Target, a DUF47 family protein from an Acidobacteriota bacterium: MRVMPKAAAGRLLMFKLAVLPPAVATLAEIIEASSRALVKAVEAMAEGDHVMEHLIEINRLEDEADRVNRQALAELFDTEKNAIELIKLKEIYEILESATDLCEDAANVIESVVVKNA

Starting nanobody, numbered sequentially along the chain: QVQLVETGGGLVQAGGSLRLSCAASGNVGKIDIMGWYRQAPGKQRELVAAILENGITVYADSVQGRFTISRDNAKNAVYLQMNSLTPEDTAVYFCNAFRVNENPKPTLNQYWGQGTQVTVSS

In silico complex, binder last:
């Protein structure tokens, strides 16, 4: 499952970027992994199985996404000389970070439900 | 107790659409997570989609982009809009819900509907 928002895909098409920075692919992979872990968490709840391992994985992935995003933004401001290209890529990174934040928010809702039962 | 009743199943041709509804009744209170599972003959029940109390949705890979889950918290209802159906979507679809009962102490209760048949012909 992917939770990549349509807004990020639309921005990629609208901006007509010739080459995507590697960080975009890395963040997209993290979002996909987080989405799969969310599916596993919901399924684990339904089966009475271990939920917390999947929530821990989502949190780890969010931490990784934060680090990748910070590094990508720093590199962007250090190397990109065209202000229009800089703004375009910054918007894409912000949308991708928002997607990873949504995954963490979902994990927090699931955790609150599971912990209340404990 | 909470009872979940699914409606909207039926027979549809490939490429068609169906909308499933599930309403919760009884001693309902706040429902934290609602979702849809499906089970085809000879296969295990699998998650189709879930929606959390804060509106965040989760979809199985096989339905992403084709199915949309939504909920009406005031009615304690969940809906599944199914577009671009294929014969591989043929299954019994089950509504699922989780509720934290906070009185007298927090407990997590899980509820399942009886299921509604969806058949997609080629």
């Amino acid at each position: 499952m992917r939770v990549m928002p349509k807004a990020a895909a639309g921005r990629l098409l609208m901006f007509k970027l010739a080459v995507l920075p590697p960080a975009v692919a890395t963040l997209a992979e993290i979002i996909e992994a987080s989405s799969r872990a969310l599916v596993k968490a919901v399924e684990a709840m339904a089966e009475g199985d271990h939920v917390m391992e999947h929530l821990i994985e989502i949190n780890r992935l969010e931490d990784e996404a934060d680090r990748v995003n910070r590094q990508a933004l720093a590199e962007l401001f250090d190397t990109e000389k065209n202000a229009i290209e800089l703004i375009k890529l910054k918007e894409i990174y912000e949308i991708l970070e928002s997607a990873t934040d949504l995954c963490e928010d979902a994990a927090n809702v699931i955790e609150s439900v599971v912990v209340k039962n404990a | 107790q909470v009872q979940l009743v699914e409606t909207g199943g039926g027979l549809v041709q490939a490429g068609g659409s169906l909308r499933l509804s599930c309403a919760a009744s009884g001693n309902v209170g706040k429902i934290d997570i609602m979702g849809w599972y499906r089970q085809a003959p000879g296969k295990q029940r699998e998650l189709v989609a879930a929606i959390l109390e804060n509106g965040i949705t989760v979809y199985a890979d096989s339905v992403q982009g084709r199915f949309t889950i939504s909920r009406d918290n005031a009615k304690n209802a969940v809906y599944l809009q199914m577009n671009s159906l294929t014969p591989e979507d043929t299954a019994v679809y089950f509504c699922n819900a989780f509720r934290v009962n906070e009185n007298p102490k927090p407990t997590l209760n899980q509820y399942w509907g009886q299921g509604t048949q969806v058949t997609v012909s080629s």

All structures and effects on binding described here are computed predictions, not measurements.

## Positions 50 and 98

What happens when the binder changes A to W at position 50 and F to Y at position 98?

This variant is predicted to bind much more weakly than the baseline (the best design so far, here the starting one), so both changes are dropped. Binder A50 only grazes target V42, while F98 rests against target M45 and A46. The variant has no reliable pose, so crowding by the bulky tryptophan is only a guess.

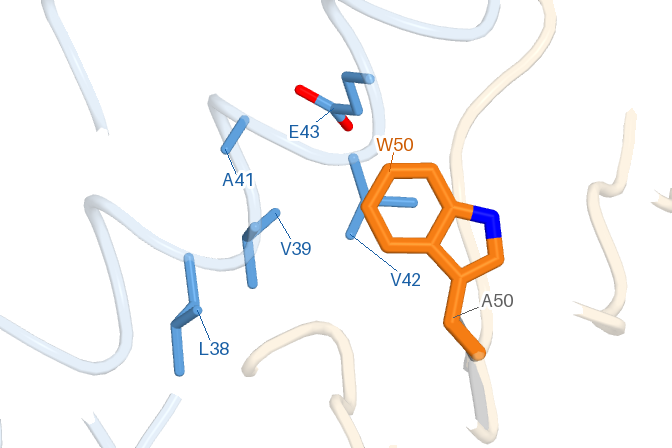
A to W at position 50, laid onto the earlier pose near target V39, V42 and E43, with the old side chain gray, the new one orange and target residues blue. Dashes in these pictures mark polar contacts in a single prediction; a bond that most other predictions lack is treated as absent in the text.

## Positions 102 and 108

How does the binder fare with E to A at position 102 and L to V at position 108?

Predicted binding is about the same, and the baseline stays. Binder A102 loses a faint contact with target K116. The shorter V108 still reaches target V113 but gives up leucine's packing and backbone hydrogen bond with N117. A new salt bridge between binder R45 and target E47 may compensate.

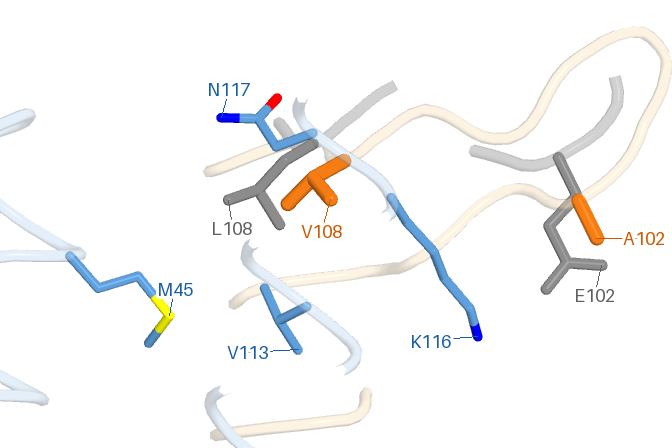
L to V at position 108 and E to A at position 102, with target V113, K116 and N117.

## Positions 54 and 56

What follows from N to F at position 54 and I to T at position 56?

Predicted binding is much weaker, and neither change is kept. Binder I56 lies across target L102, D105 and A106, whereas the smaller, polar threonine reaches only A106. F54 loses asparagine's contact with target V109. Binder Y37 also loses its hydrogen bond to the backbone of target V42, and binder W112 leaves target A46, suggesting a wider shift.

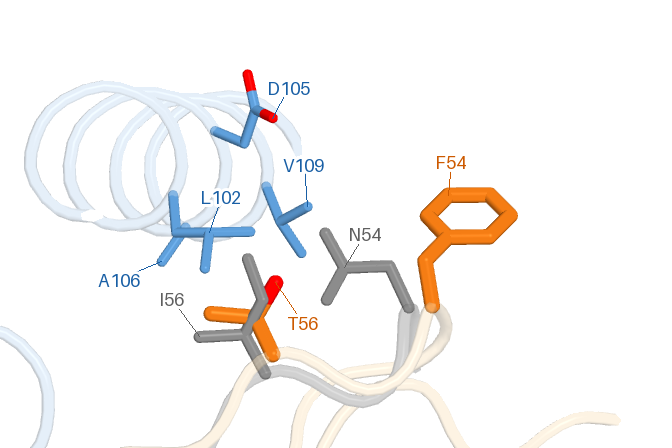
I to T at position 56 and N to F at position 54, with target L102, D105, A106 and V109.

## Flexible side chains at 54 and 56

What about N to M at position 54 with I to Q at position 56?

The variant is predicted to bind more weakly and is set aside. Binder M54 makes no lasting contact, Q56 touches only target A106, and W112 again leaves target A46. Glutamine is long enough, but its polar end probably suits target L102 poorly.

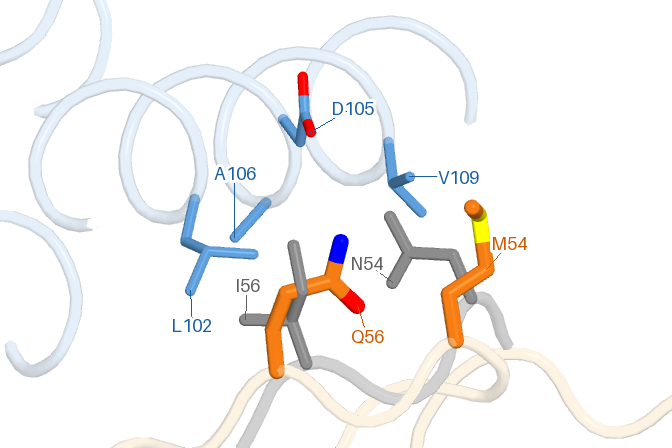
I to Q at position 56 and N to M at position 54, with target L102, D105, A106 and V109.

## Positions 56 and 58

How do I to L at position 56 and V to Y at position 58 affect binding?

It is predicted to be much weaker, so the baseline stands. The original binder I56 covers target L102, D105 and A106, and V58 sits against target L38 and V39. No dependable pose emerges for the variant. Tyrosine may be too large, or leucine wrongly branched, and the pair cannot separate these explanations.

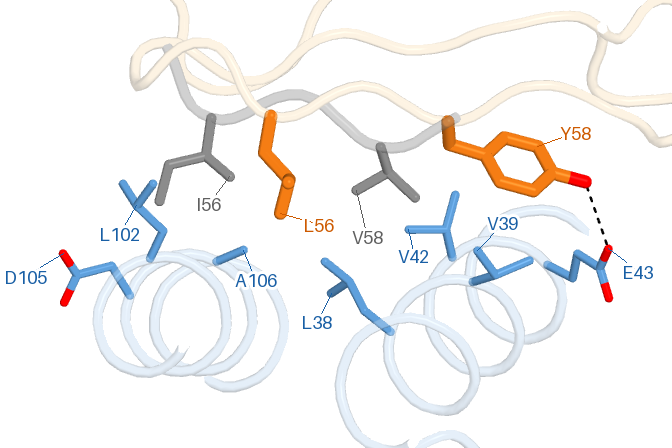
I to L at position 56 and V to Y at position 58, with target L38, V39, L102 and A106.

## Positions 102 and 107

What comes of E to D at position 102 and T to I at position 107?

Predicted binding is essentially unchanged, and the baseline remains. Binder E102 and T107 only brush target K116 and N117, respectively, and neither replacement holds a contact. There seems to be little to lose here.

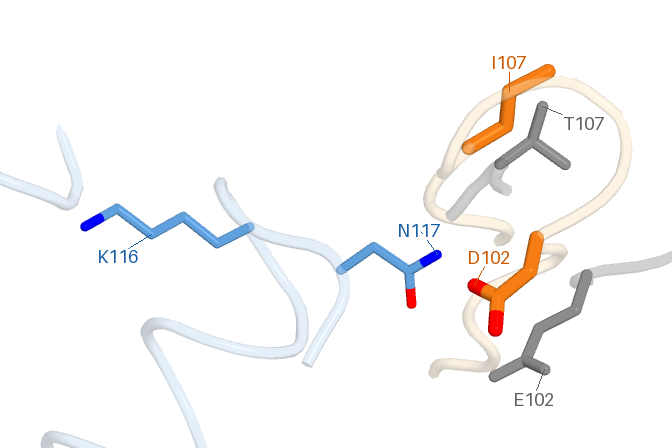
T to I at position 107 and E to D at position 102, with target K116 and N117.

## Positions 28 and 108

What if V to I at position 28 accompanies L to V at position 108?

This variant is predicted to bind more tightly and becomes the baseline. Binder position 28 has no regular target contact before or after. V108 stays against target N117 but loses the backbone hydrogen bond and the contact with target V113. The contacts do not explain the gain, and the same valine gave no predicted benefit alongside A102.

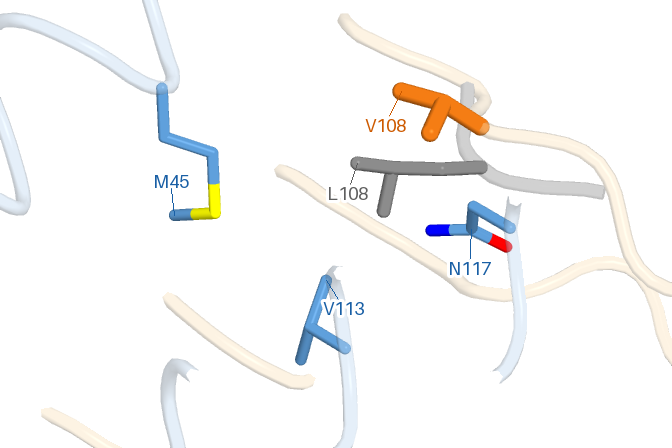
L to V at position 108, with target M45, V113 and N117.

## Positions 54 and 98

How does the binder respond to N to S at position 54 and F to M at position 98?

Predicted binding is weaker, and both are discarded. Binder S54 loses light contacts with target D105 and V109. M98 still meets target M45 and A46, but binder Y37 loses its hydrogen bond to the backbone of target V42. A flexible methionine may support this region less well than a rigid ring.

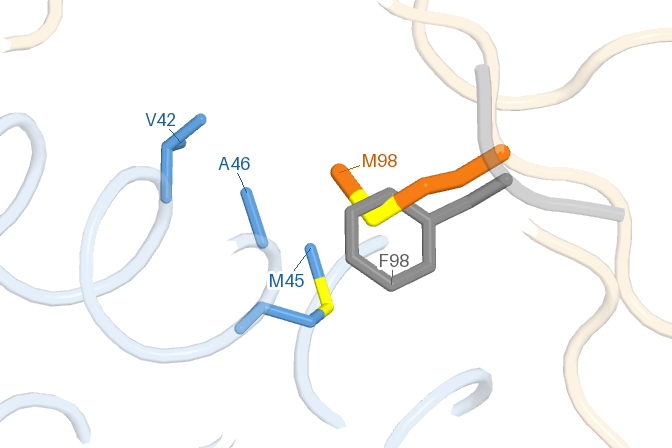
F to M at position 98, with target V42, M45 and A46.

## Positions 52 and 53

What is the effect of L to V at position 52 and E to L at position 53?

The variant is predicted to bind more weakly, leaving the baseline in place. Binder V52 keeps leucine's partners, target A106 and V109, while L53 loses a glancing contact with V109. Binder N54 gains contact with target A106 and a hydrogen bond to the backbone of target L102. However, binder I56 leaves target D105 and Q110 stops packing against target A46, so the shorter valine may make the loop settle differently.

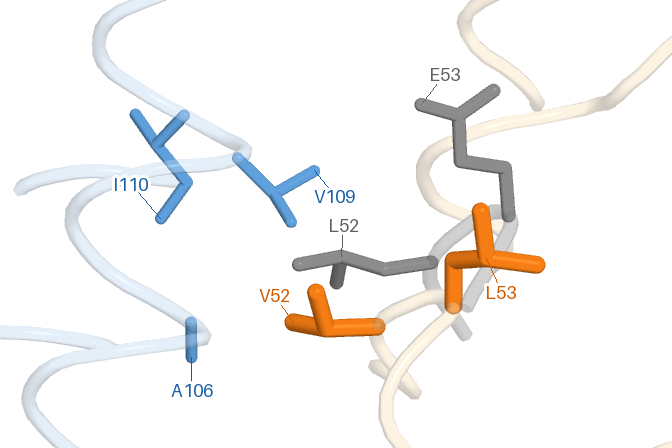
L to V at position 52 and E to L at position 53, with target A106, V109 and I110.

## Positions 32 and 33

Where do D to N at position 32 and I to L at position 33 lead?

Predicted binding hardly moves, and neither is adopted. Binder N32 touches target V113 as aspartate does, so the charge looks dispensable. L33 trades target M45 for V42, one nonpolar partner for another, and binder V100 slips off target V113.

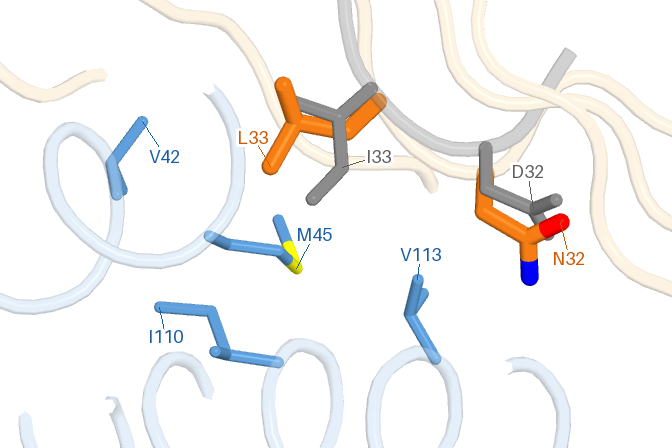
I to L at position 33 and D to N at position 32, with target V42, M45 and V113.

## Positions 32 and 56

What do D to F at position 32 and I to P at position 56 produce?

The result is predicted to bind much more weakly and is not kept. Binder F32 retains contact with target V113, though binder V100 loses it. P56 reaches target A106 but not L102 or D105. Proline's short reach and constrained backbone are plausible causes.

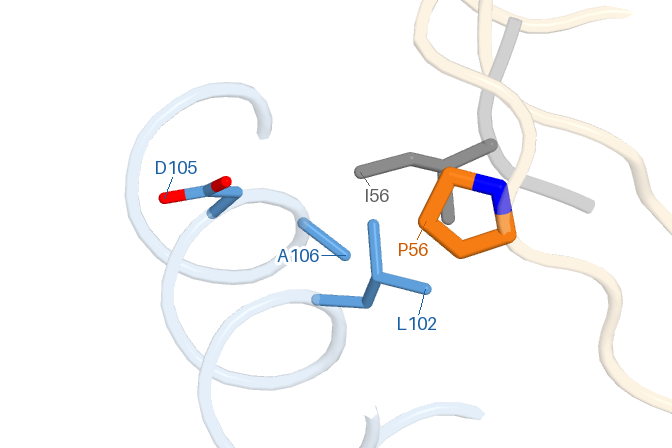
I to P at position 56, with target L102, D105 and A106.

## Positions 53 and 98

How does E to D at position 53 work with F to Y at position 98?

Predicted binding is weaker, so the baseline holds. Binder position 53 skims target V109 either way. Y98 hydrogen bonds to the backbone of target M45 and A46 but no longer packs against A46, and binder L47 loses its backbone hydrogen bond to target E43. A buried hydroxyl must give up its water, which its new bonds may not repay.

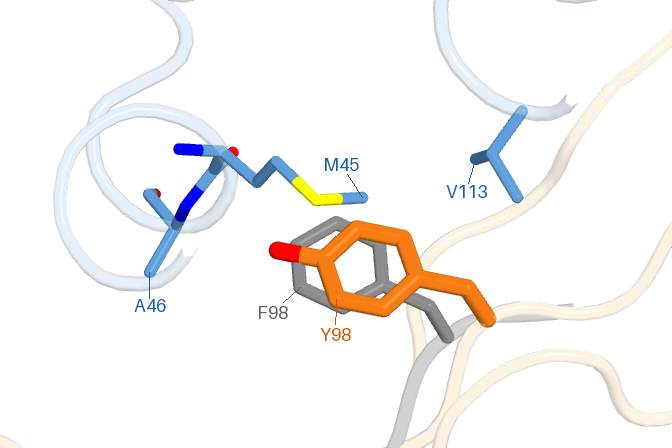
F to Y at position 98, with target M45, A46 and V113.

## Positions 52 and 106

What happens with L to Q at position 52 and P to D at position 106?

This variant is predicted to bind more weakly and is dropped. Binder Q52 keeps target A106 and V109 and hydrogen bonds to the A106 backbone, but brings an amide onto a nonpolar patch. D106 loses proline's contact with target K116 despite its opposite charge, and binder Q110 stops packing against target A46. New contacts, from binder I33 to target I110 and from the backbone of binder R99 and N101 to target N117, apparently do not compensate.

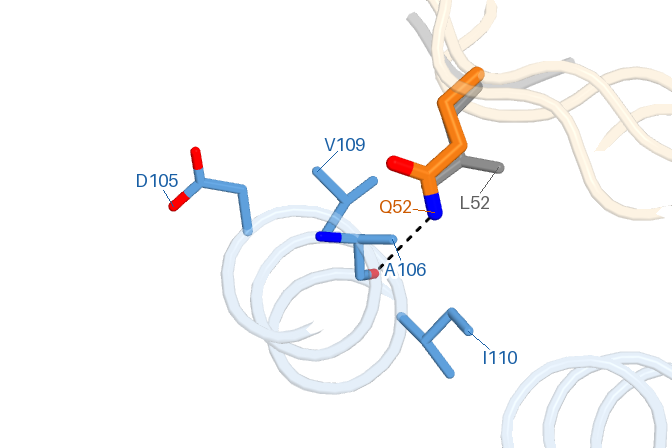
L to Q at position 52, with target A106, V109 and I110.

## Positions 59 and 109

What results from Y to M at position 59 and N to Y at position 109?

Predicted binding is stronger, and both changes enter the baseline. Binder M59 grazes target V39, as tyrosine does, and now also target M1. Binder position 109 has no sustained contact in either form, and binder V100 leaves target V113. These small differences do not account for the gain.

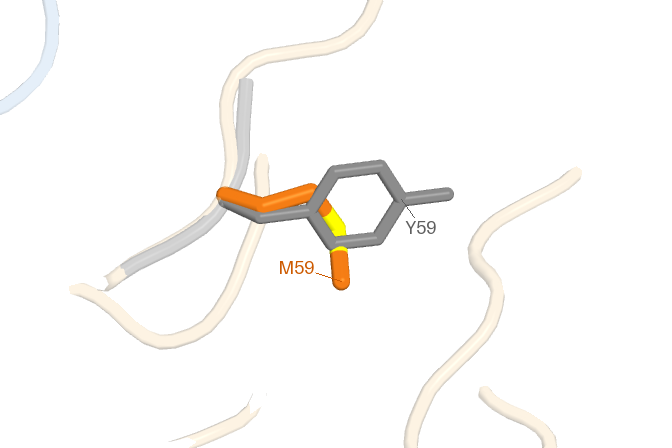
Y to M at position 59, with no target residue close enough to be drawn.

## Positions 98 and 108

How do F to W at position 98 and V to T at position 108 compare with the baseline?

They give weaker predicted binding and are left behind. Binder W98 keeps target M45 but swaps A46 for V113, which binder I33 and V100 now also touch. Binder Q110 loses its packing and hydrogen bond with target A46, possibly displaced by the larger ring. In this baseline V108 lies against target V113, K116 and N117. Threonine hydrogen bonds to the backbone of V113 and N117 but packs only against N117.

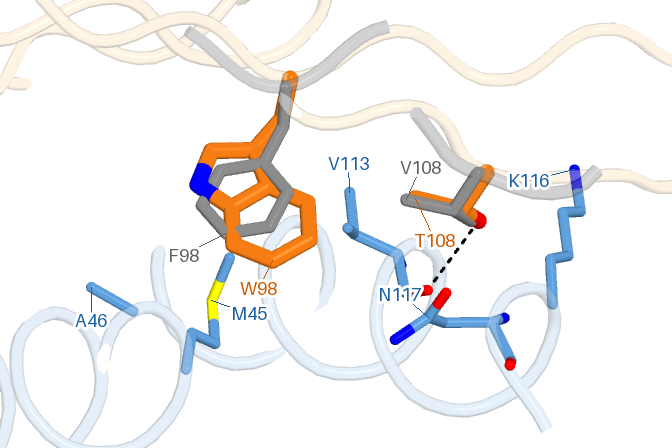
V to T at position 108 and F to W at position 98, with target M45, A46, V113 and N117.

## Positions 56 and 106

What follows when I to T at position 56 joins P to G at position 106?

The variant is predicted to bind much more weakly, and the baseline is retained. Binder T56 again reaches only target A106, and G106 scarcely meets target K116. Although binder F98 gains target V113, the baseline's salt bridges from binder R45 to target E47 and from binder E102 to target K116 disappear. Glycine may loosen a loop that proline holds in shape.

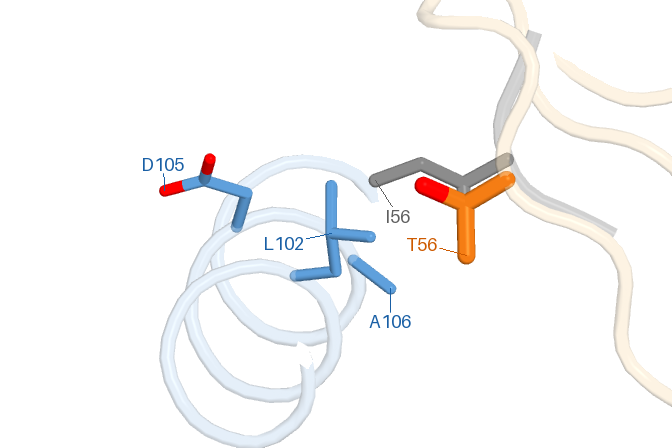
I to T at position 56, with target L102, D105 and A106.

## Positions 100 and 110

What about V to D at position 100 and Q to W at position 110?

Predicted binding is much weaker, so neither is carried forward. Binder D100 replaces nonpolar contact with target K116 by a salt bridge. W110 lies against target M45 and A46 but loses glutamine's hydrogen bond to the A46 backbone. Binder N101 gains hydrogen bonds to target K116 and N117, and Y109 meets N117. Meanwhile binder P106 leaves target K116, V108 leaves target V113, and the salt bridge to target E47 breaks. The loop seems to rearrange at a net cost.

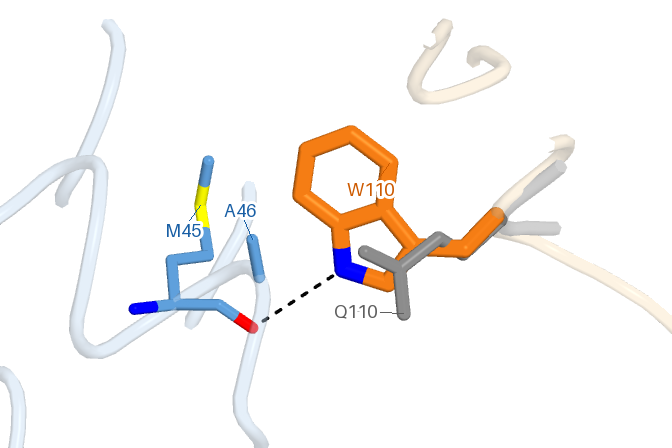
Q to W at position 110, with target M45 and A46.

## Positions 53 and 58

What is the outcome of E to P at position 53 and V to I at position 58?

The variant is predicted to bind more tightly and becomes the baseline. Binder I58 keeps target L38 and V39, perhaps filling the space better with its extra carbon. P53 lightly touches target V109, where this baseline's glutamate has no stable contact, and may stiffen the loop. Binder I33 gains target V109 and I110, and binder T57 forms a backbone hydrogen bond with the backbone of target M1. Either change could be responsible.

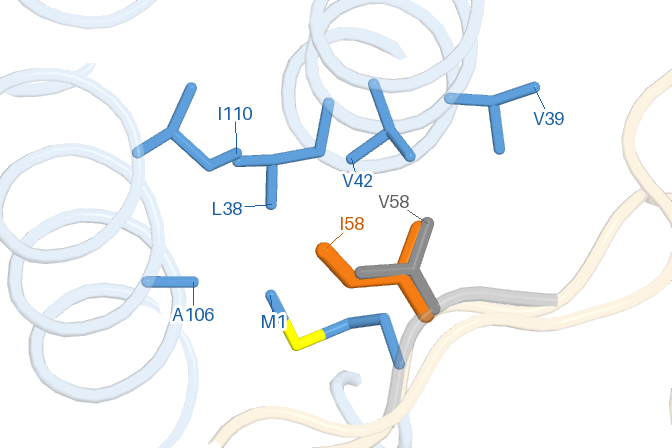
V to I at position 58, with target M1, L38, V39 and V42.

## What the predictions favor

The best design is predicted to bind much more tightly than the starting one, with a confidently modelled interface. It carries V to I at position 28, E to P at 53, V to I at 58, Y to M at 59, L to V at 108 and N to Y at 109.

Final nanobody: QVQLVETGGGLVQAGGSLRLSCAASGNIGKIDIMGWYRQAPGKQRELVAAILPNGITIMADSVQGRFTISRDNAKNAVYLQMNSLTPEDTAVYFCNAFRVNENPKPTVYQYWGQGTQVTVSS

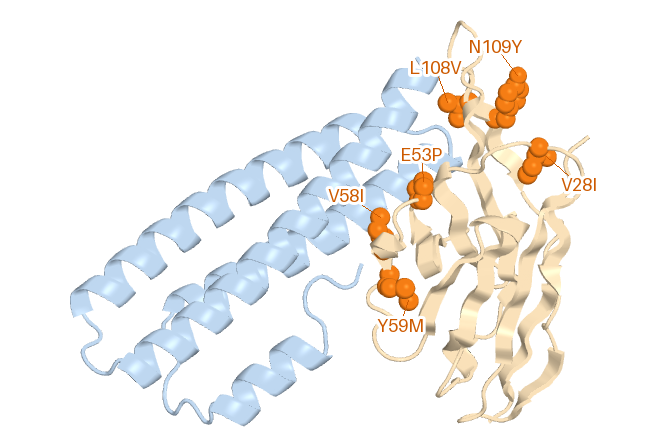
The whole final complex, with the target pale blue, the binder pale orange and side chains that differ from the start as orange spheres.

Because changes come in pairs, individual preferences are inferences. The predictions favor fitted nonpolar side chains against the target's helices: binder I56 across target L102, D105 and A106, binder L52 against target A106 and V109, and binder I58 against target L38 and V39. Every variant that replaces I56, L52 or F98 is predicted to bind more weakly. Binder F98 seems to need a plain aromatic ring against target M45 and A46, beside Q110 and its hydrogen bond to the A46 backbone. Binder P106 and V108 provide compact nonpolar contact around target K116.

The binder's framework also carries the interface, with Y37, L47 and W112 along target V39 to A46, and salt bridges from binder R45 and D61 to target E47 and R36. Binder positions 32, 33, 102 and 107 appear to tolerate conservative changes. The predictions discourage large aromatics at binder positions 50, 58 and 110, replacing binder N54, and trading established nonpolar packing for a new hydrogen bond or salt bridge.